The target is an XRE family transcriptional regulator from Alphaproteobacteria.

Target sequence: MTEIERFRETVEKFIASKGMTPTQFGREYAADPLFVFQLRDGREPRTPTRQRILEAIAAPKPEKEQAA

Starting antibody Fv, numbered sequentially along each chain: VH: EVQLVESGGGLVQPGGSLRLSCAASGFTVSDFGMNWVRQAPGKGLEWVGEILFTDSPSTTHYAESVKGRFTISRDDSKNSLYLQMNSLKTEDTAVYYCARESLEPSSSGYYYYGMDPWGQGTTVTVSS VL: DIVMTQTPLSLSVTPGQPASISCKSSQSLQLSYGGGLINWVLQKPGQSPQRLIYEGSKRFSGVPDRFSGSGSGTDFTLKISRVEAEDVGVYYCMQDLLLKTFGQGTKLEIK

Here is the predicted structure of the unmutated complex.
């Protein structure tokens, strides 16, 4: 399995696990509503782009608001 | 089985406020993006806004016609979605629907999406 | 906002005859592998809307195959090969590239 194929699988699993649409993912994580569709069509994002997105996906979200 | 039921509509004067509720059953509301869509009498559908399922903080987006006046929120403990409407105008008169952004697998192994289900709607009338 | 323009706004069809509804967007909705970020939705009389087509041409589960979608770029079409009485209602296109915007709707009636 190539690095690009692994990246695409990671994005698709994230979308499914979060109930997020491909358009919503593209807007929120790639600043491009077409990103996931292009990835499905064989686009190979550059390594810095992939790394940034992988870090954003893996980052723990802050526990909600600090206060009660 | 999977249902959305809107409530909280009514008659309100211009400048007033109203809070609509959307109760979900058969699925967990926080697992999906949710939309509000409205339909003025004798008119077509107009998208009002969305709330993404994401963890905290939730991301919301609004149509320009309601931005700054309407707020979408959800309450996971009640499995419900809300639309807080402030500074109401006569042009806000409509039937208001909530709709789930559904994700379903396809034979290709990718997910596709569309709004399903929709609720039956609740009527808001803004009149002096 | 992306403006969605439907034509015609009203259509009267004899049962068993085809129907065609056009939707034009103010910006390209093109997907690289074909079709576009456009959905078709039907609202039957007295009912809530229901989904029909996604990505310009793909039918949702349970949608009869007499419904077909086509188009690319800014021009999209919904066709019904043989109209049935249950197809009466208002048809909307909706773009999903920049948030969501509906067309004005096309009312389909049976003659």
């Amino acid at each position: 399995m190539t690095e690009i194929e692994r990246f695409r699988e990671t994005v698709e699993k994230f979308i499914a696990s979060k109930g997020m649409t491909p358009t919503q993912f593209g807007r929120e994580y790639a600043a491009d509503p077409l990103f996931v569709f292009q990835l499905r069509d064989g686009r190979e994002p550059r390594t810095p782009t992939r790394q940034r997105i992988l870090e954003a996906i893996a980052a723990p979200k802050p526990e909600k608001e600090q206060a009660a | 089985e999977v249902q959305l039921v809107e409530s909280g509509g009514g008659l309100v004067q211009p400048g007033g406020s109203l809070r609509l509720s959307c109760a979900a059953s058969g699925f967990t509301v926080s697992d999906f993006g949710m939309n509000w869509v409205r339909q003025a009498p004798g008119k077509g559908l107009e998208w009002v806004g969305e709330i993404l399922f994401t963890d905290s903080p939730s991301t919301t987006h609004y149509a320009e016609s309601v931005k700054g006046r309407f707020t979408i929120s959800r309450d996971d403990s009640k499995n419900s979605l809300y639309l807080q409407m402030n500074s109401l105008k006569t042009e806000d008169t409509a039937v208001y629907y909530c709709a789930r952004e559904s994700l379903e697998p396809s034979s290709s192994g990718y997910y596709y999406y569309g709004m399903d289900p929709w609720g039956q709607g609740t009527t808001v009338t803004v009149s002096s | 906002d992306i403006v969605m323009t439907q034509t015609p706004l009203s259509l009267s069809v004899t049962p068993g005859q085809p129907a065609s509804i056009s939707c034009k967007s103010s910006q390209s909705l093109q997907l690289s592998y074909g079709g576009g970020l456009i959905n078709w939705v039907l609202q039957k009389p007295g009912q809530s809307p229901q989904r029909l087509i996604y990505e310009g041409s793909k039918r949702f589960s349970g949608v009869p195959d007499r419904f077909s979608g086509s188009g690319s770029g800014t021009d999209f079409t919904l066709k019904i090969s043989r109209v049935e009485a249950e197809d009466v209602g208002v048809y909307y296109c909706m773009q999903d590239l920049l948030l969501k915007t509906f067309g004005q709707g096309t009312k389909l009636e049976i003659k």

All structures, and all judgements of whether a mutation strengthens, weakens or maintains binding, are computed rather than measured.

The first trial, heavy G33A, is expected to enhance affinity. In CDR-H1, heavy Gly33 only grazes target Gly19, whereas alanine forms a backbone-to-backbone hydrogen bond with it. Alanine is less flexible and may hold the loop in a suitable conformation. Nearby, heavy Tyr113 moves its hydrogen bond from target Thr23 to the backbone of target Met20, and heavy Leu103 leaves target Gly19. This variant becomes the current lead.

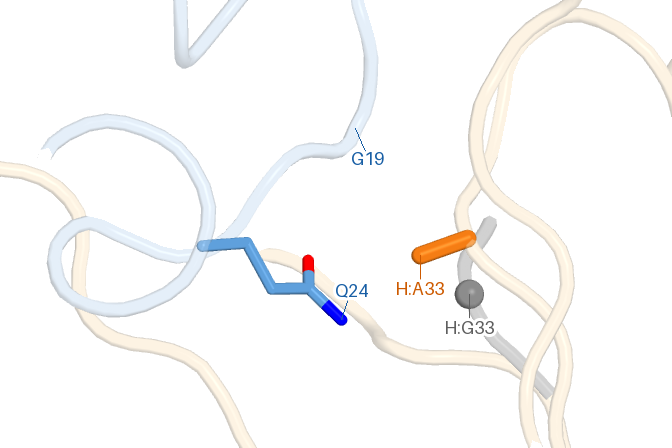
Heavy G33A beside target Gly19 and Gln24, with the old side chain in gray, the new one in orange and target residues in blue. These views use one predicted model apiece and draw its polar contacts as dashes; some don't hold up in repeat predictions, and the text doesn't count them.

With light S32T, predicted affinity decreases. Serine and threonine at this CDR-L1 position both hydrogen-bond to target Asp41, but the pose shifts and heavy Tyr113 loses its bond to target Met20. The added methyl group may be hard to accommodate without moving the antibody, and serine is retained.

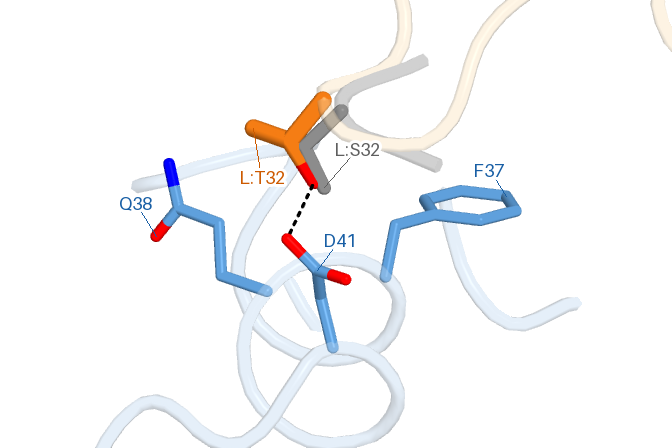
Light S32T with target Phe37, Gln38 and Asp41.

The light L31D+L37I variant is expected to be a far weaker binder. In the current lead, both CDR-L1 leucines rest against target Phe37; the variant cannot be placed reliably on the target. A charged aspartate beside an aromatic ring is a plausible cause, although its effect cannot be separated from that of the isoleucine.

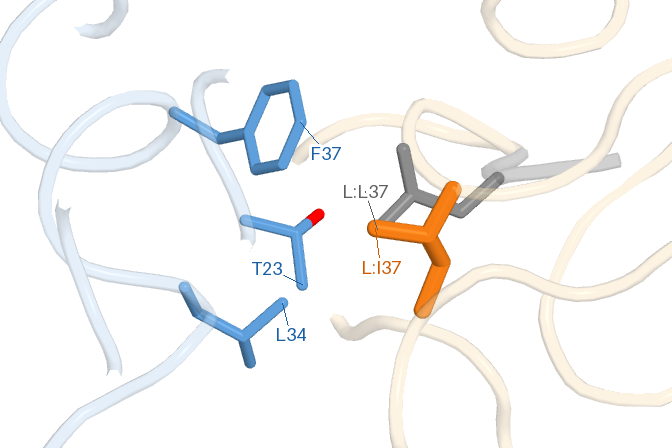
Light L37I with target Thr23, Leu34 and Phe37.

Heavy S56K leaves predicted affinity essentially unchanged. The CDR-H2 serine has no persistent contact with the target, and lysine merely brushes target Pro62 and Glu63. So marginal an approach probably adds little, even near an acidic residue, and the mutation is not carried forward.

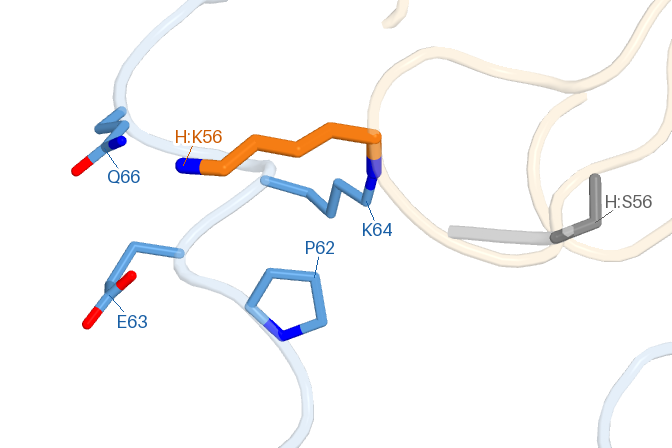
Heavy S56K near target Pro62 and Glu63, with the old binder superimposed on the new pose.

Light L31F is expected to reduce affinity sharply. Phenylalanine lies against target Phe37 as leucine does, but light Tyr33 loses its own contact with that ring. Hydrogen bonds from light Ser32 to target Asp41 and from heavy His61 to target Glu28 also disappear. Hydrophobicity alone thus seems insufficient here, and the larger side chain may disturb the wider fit.

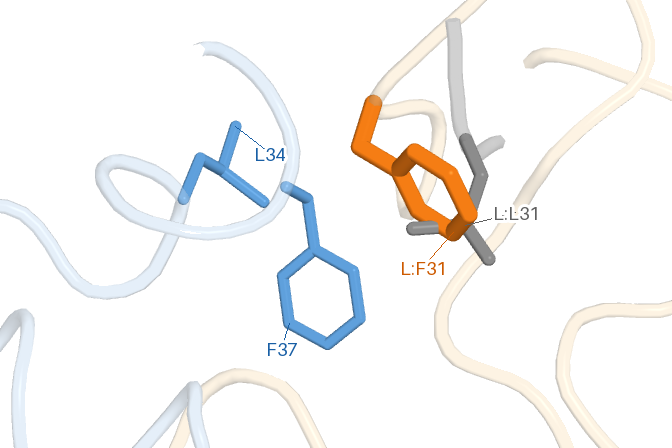
Light L31F with target Leu34 and Phe37.

For heavy E50N + light D96Y, predicted affinity decreases steeply. In the current lead, heavy Glu50 in CDR-H2 forms a salt bridge with target Arg27 and a hydrogen bond with target Gln24, while light Asp96 in CDR-L3 makes a backbone hydrogen bond to target Thr23. No dependable pose emerges for the variant. Neutral asparagine cannot preserve the salt bridge and tyrosine adds considerable bulk, so either could be responsible.

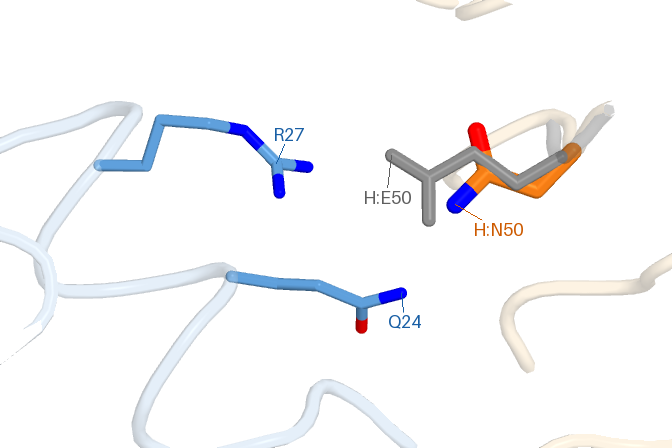
Heavy E50N near target Gln24 and Arg27, with the variant superimposed on the earlier design's pose.

Heavy F53R + light D96E is expected to give a much weaker binder. Heavy Phe53 in CDR-H2 lies along target Lys18. Arginine keeps this contact and hydrogen-bonds to the lysine backbone, but brings like charges close together. Light Glu96 retains only a faint contact with target Thr23, and the bond between heavy Ala33 and target Gly19 is lost. Repulsion and the missing backbone bonds may all contribute.

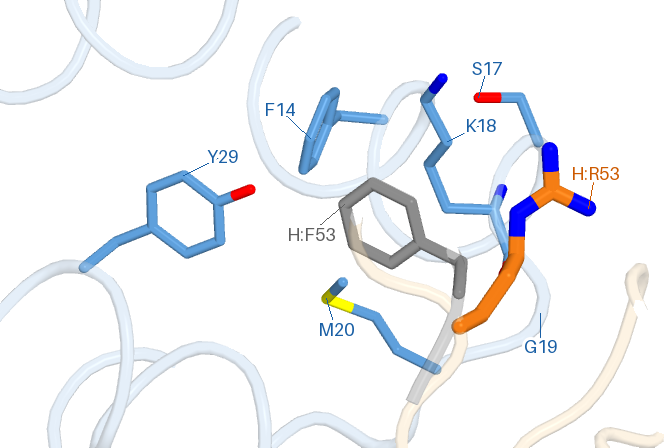
Heavy F53R with target Lys18, Gly19 and Met20.

The next trial, heavy F53L+Y111T, is expected to reduce affinity greatly. It alters both the residue lying against target Lys18 and the CDR-H3 tyrosine that contacts target Ala16 and makes a backbone hydrogen bond to target Arg40. Smaller side chains might leave these surfaces poorly covered, but the variant's placement is too uncertain to tell.

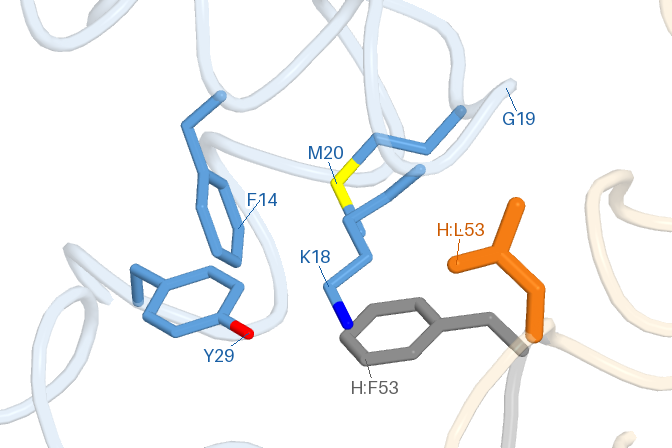
Heavy F53L with target Phe14, Lys18 and Met20.

With heavy L52I+F53N, predicted affinity increases. Isoleucine preserves the leucine's packing against target Gln24 and Glu28, while asparagine stays against target Lys18 and adds a hydrogen bond to its backbone. Heavy Thr54 gains contact with target Glu28, heavy Leu103 returns to target Gly19, and heavy Tyr113 switches from target Met20 back to Thr23. Asparagine may offer the bond that arginine makes without the repulsion, although neither mutation is tested alone. Both join heavy G33A in the current lead.

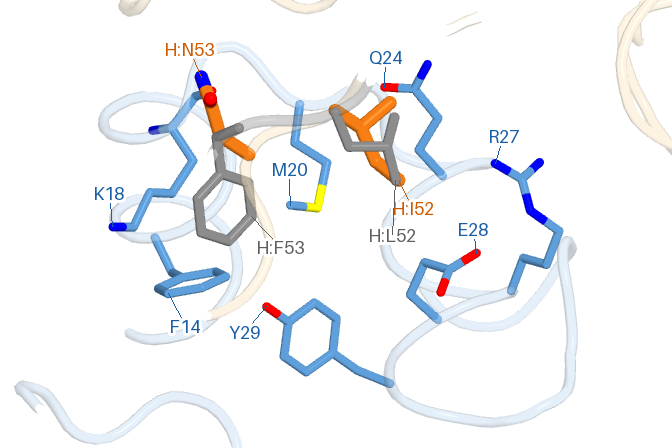
Heavy L52I+F53N with target Lys18, Gln24 and Glu28.

Heavy E50Q + light L37F is expected to be a far weaker binder than the current lead. Glutamine holds neither of the glutamate's interactions with target Gln24 and Arg27. The antibody adopts a different pose, in which light Phe37 meets target Arg27 and Glu28 instead of the leucine's partners, target Leu34 and Phe37. The result is consistent with a need for negative charge at heavy position 50, though the larger light-chain residue could also drive the rearrangement.

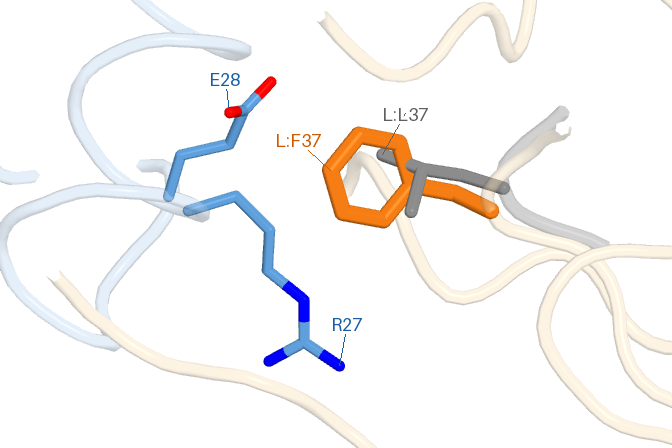
Light L37F near target Arg27 and Glu28, with the old binder superimposed on the new pose.

Predicted affinity decreases markedly with heavy I52L+T54K. The restored leucine contacts the same target residues as isoleucine. Lysine, however, trades the threonine's packing against target Glu28 and Tyr29 for a backbone hydrogen bond to target Lys61, and heavy Ala33 loses its bond to target Gly19. New contacts from heavy Asp55, Pro57 and Ser58 apparently fail to compensate, suggesting that CDR-H2 settles into a less favorable arrangement.

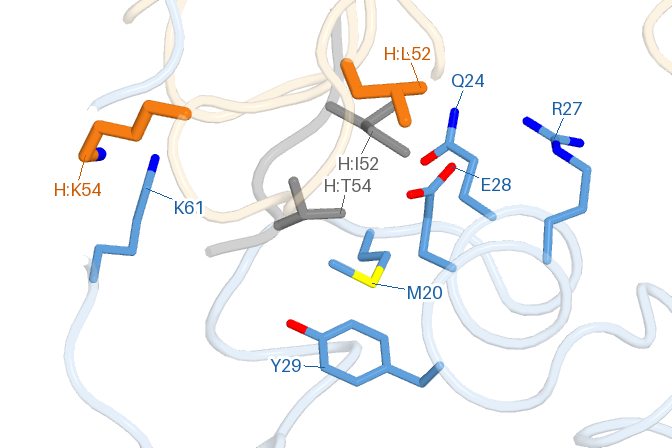
Heavy I52L+T54K with target Gln24, Glu28, Tyr29 and Lys61.

Heavy Y110A + light D96S is expected to reduce affinity. The CDR-H3 tyrosine spans target Arg8, Glu12 and Arg40, of which alanine reaches only the last. Heavy Leu103 also leaves target Gly19, and heavy Tyr113 turns toward target Met20. Light position 96 scarcely meets target Thr23 before or after, so loss of the aromatic surface is the likelier, though unproven, explanation.

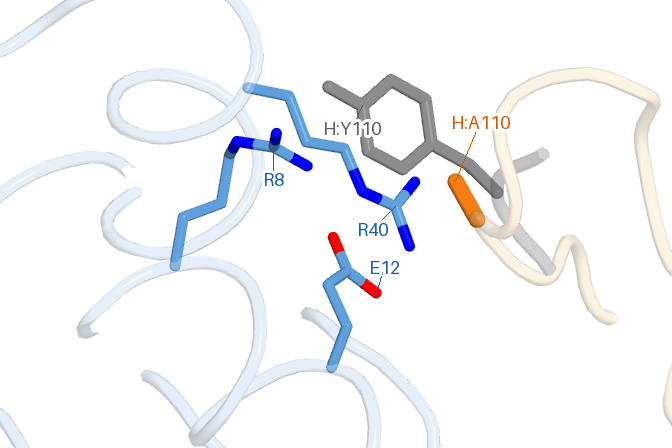
Heavy Y110A with target Arg8, Glu12 and Arg40.

Heavy D55I is expected to preserve affinity. The CDR-H2 aspartate only skims target Tyr29 and Ala56, whereas isoleucine nestles against target Phe14, Ile57 and Pro60 and makes a backbone hydrogen bond to target Tyr29. The contacts do not explain why this brings no gain, and the current lead stands.

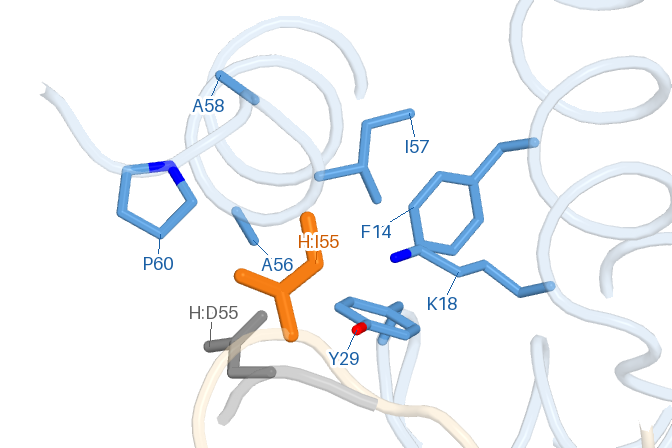
Heavy D55I with target Phe14, Tyr29, Ile57 and Pro60.

With light S32R, predicted affinity stays about the same. Arginine replaces the hydrogen bond to target Asp41 with a packing contact, and light Tyr33 loses contact with target Phe37. Since threonine keeps the bond yet fares worse, that bond does not appear to decide the outcome here. These same losses are therefore unlikely to account by themselves for the light L31F result. Serine is kept.

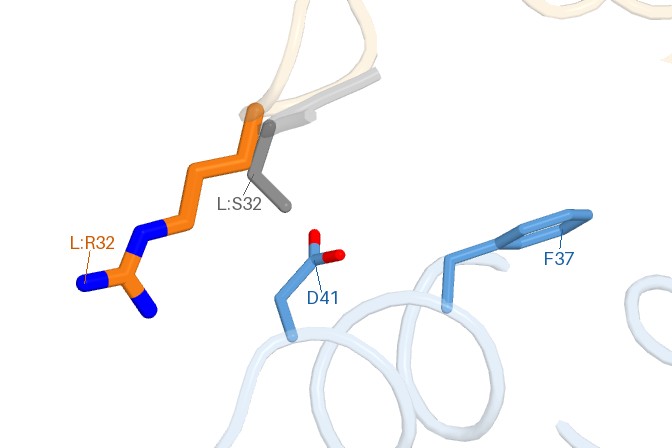
Light S32R with target Phe37 and Asp41.

The heavy T59K variant is expected to bind about as strongly as the current lead. At this CDR-H2 position, a glancing contact with target Glu28 becomes a salt bridge. The cost of desolvating and ordering the lysine may offset the attraction, and the mutation is not adopted.

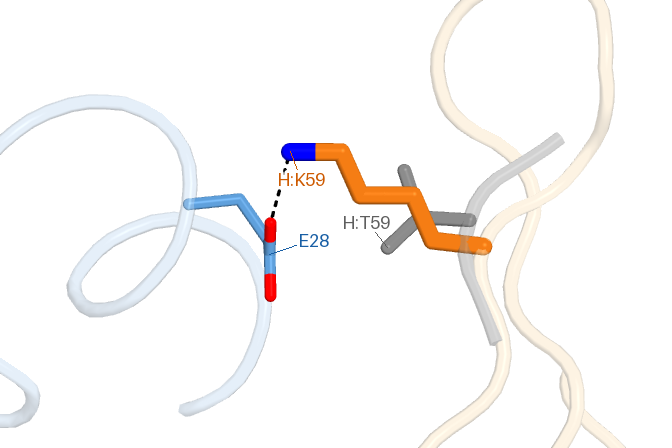
Heavy T59K with target Glu28.

Heavy N53D+E101N is expected to reduce affinity. Aspartate forms salt bridges with target Lys18 and Lys61 but gives up the hydrogen bond to the Lys18 backbone. In CDR-H3, asparagine exchanges the glutamate's packing against target Thr21 for hydrogen bonds to target Gln24 and the Gly19 backbone. Light Asp96 gains a bond to target Thr23 as heavy Tyr113 loses its own, and heavy Leu103 leaves target Gly19. The new polar interactions seem to be worth less than those they displace, and neither mutation is kept.

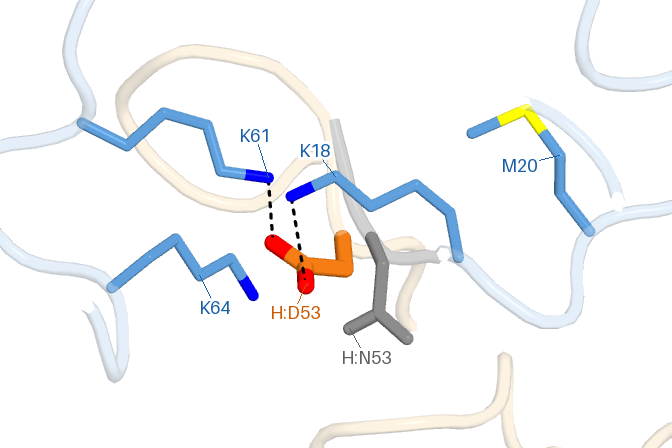
Heavy N53D with target Lys18, Met20, Lys61 and Lys64.

The best design overall carries heavy G33A+L52I+F53N and an unchanged light chain. It is expected to be a far stronger binder than the starting antibody, and its interface is modelled with moderate confidence.

Final sequence: VH: EVQLVESGGGLVQPGGSLRLSCAASGFTVSDFAMNWVRQAPGKGLEWVGEIINTDSPSTTHYAESVKGRFTISRDDSKNSLYLQMNSLKTEDTAVYYCARESLEPSSSGYYYYGMDPWGQGTTVTVSS VL: DIVMTQTPLSLSVTPGQPASISCKSSQSLQLSYGGGLINWVLQKPGQSPQRLIYEGSKRFSGVPDRFSGSGSGTDFTLKISRVEAEDVGVYYCMQDLLLKTFGQGTKLEIK

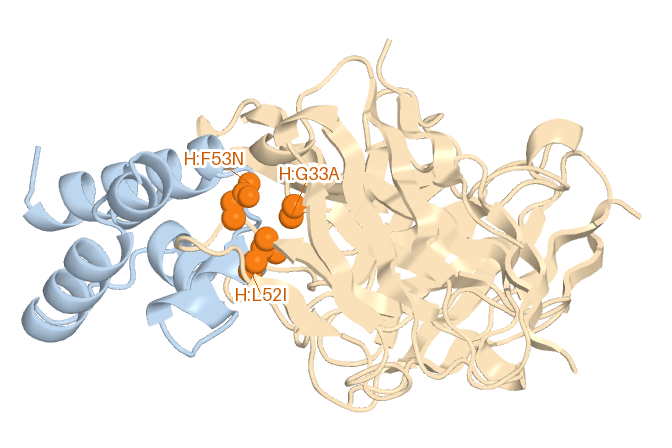
The final complex, with the target in pale blue, the binder in pale orange and side chains that differ from the start as orange spheres.

Against this target, the predictions favor a heavy chain that hydrogen-bonds to the backbone at target Lys18 and Gly19, using alanine at heavy position 33 and a neutral, polar asparagine at 53. Heavy Ile52 and Thr54 supply the adjoining packing across target Gln24, Glu28 and Tyr29. The predictions also favor keeping acidic heavy Glu50 opposite target Arg27, and aromatic heavy Tyr110 and Tyr111 around target Arg40, although this evidence comes from paired mutations. Heavy Glu101, Leu103 and Tyr113 cover the target from Gly19 to Thr23. The hydrophobic patch at target Leu34 and Phe37 appears best served by leucines at light positions 31 and 37.

The changes the predictions suggest avoiding are charge or aromatic bulk at those leucines, threonine at light position 32, neutralizing heavy Glu50, charged residues at heavy position 53, lysine at heavy position 54, and shrinking heavy Tyr110 or Tyr111. Extra contacts from heavy positions 55, 56 and 59 are tolerated but bring no predicted gain in affinity, so the fit of the central interface appears to matter more than its extension.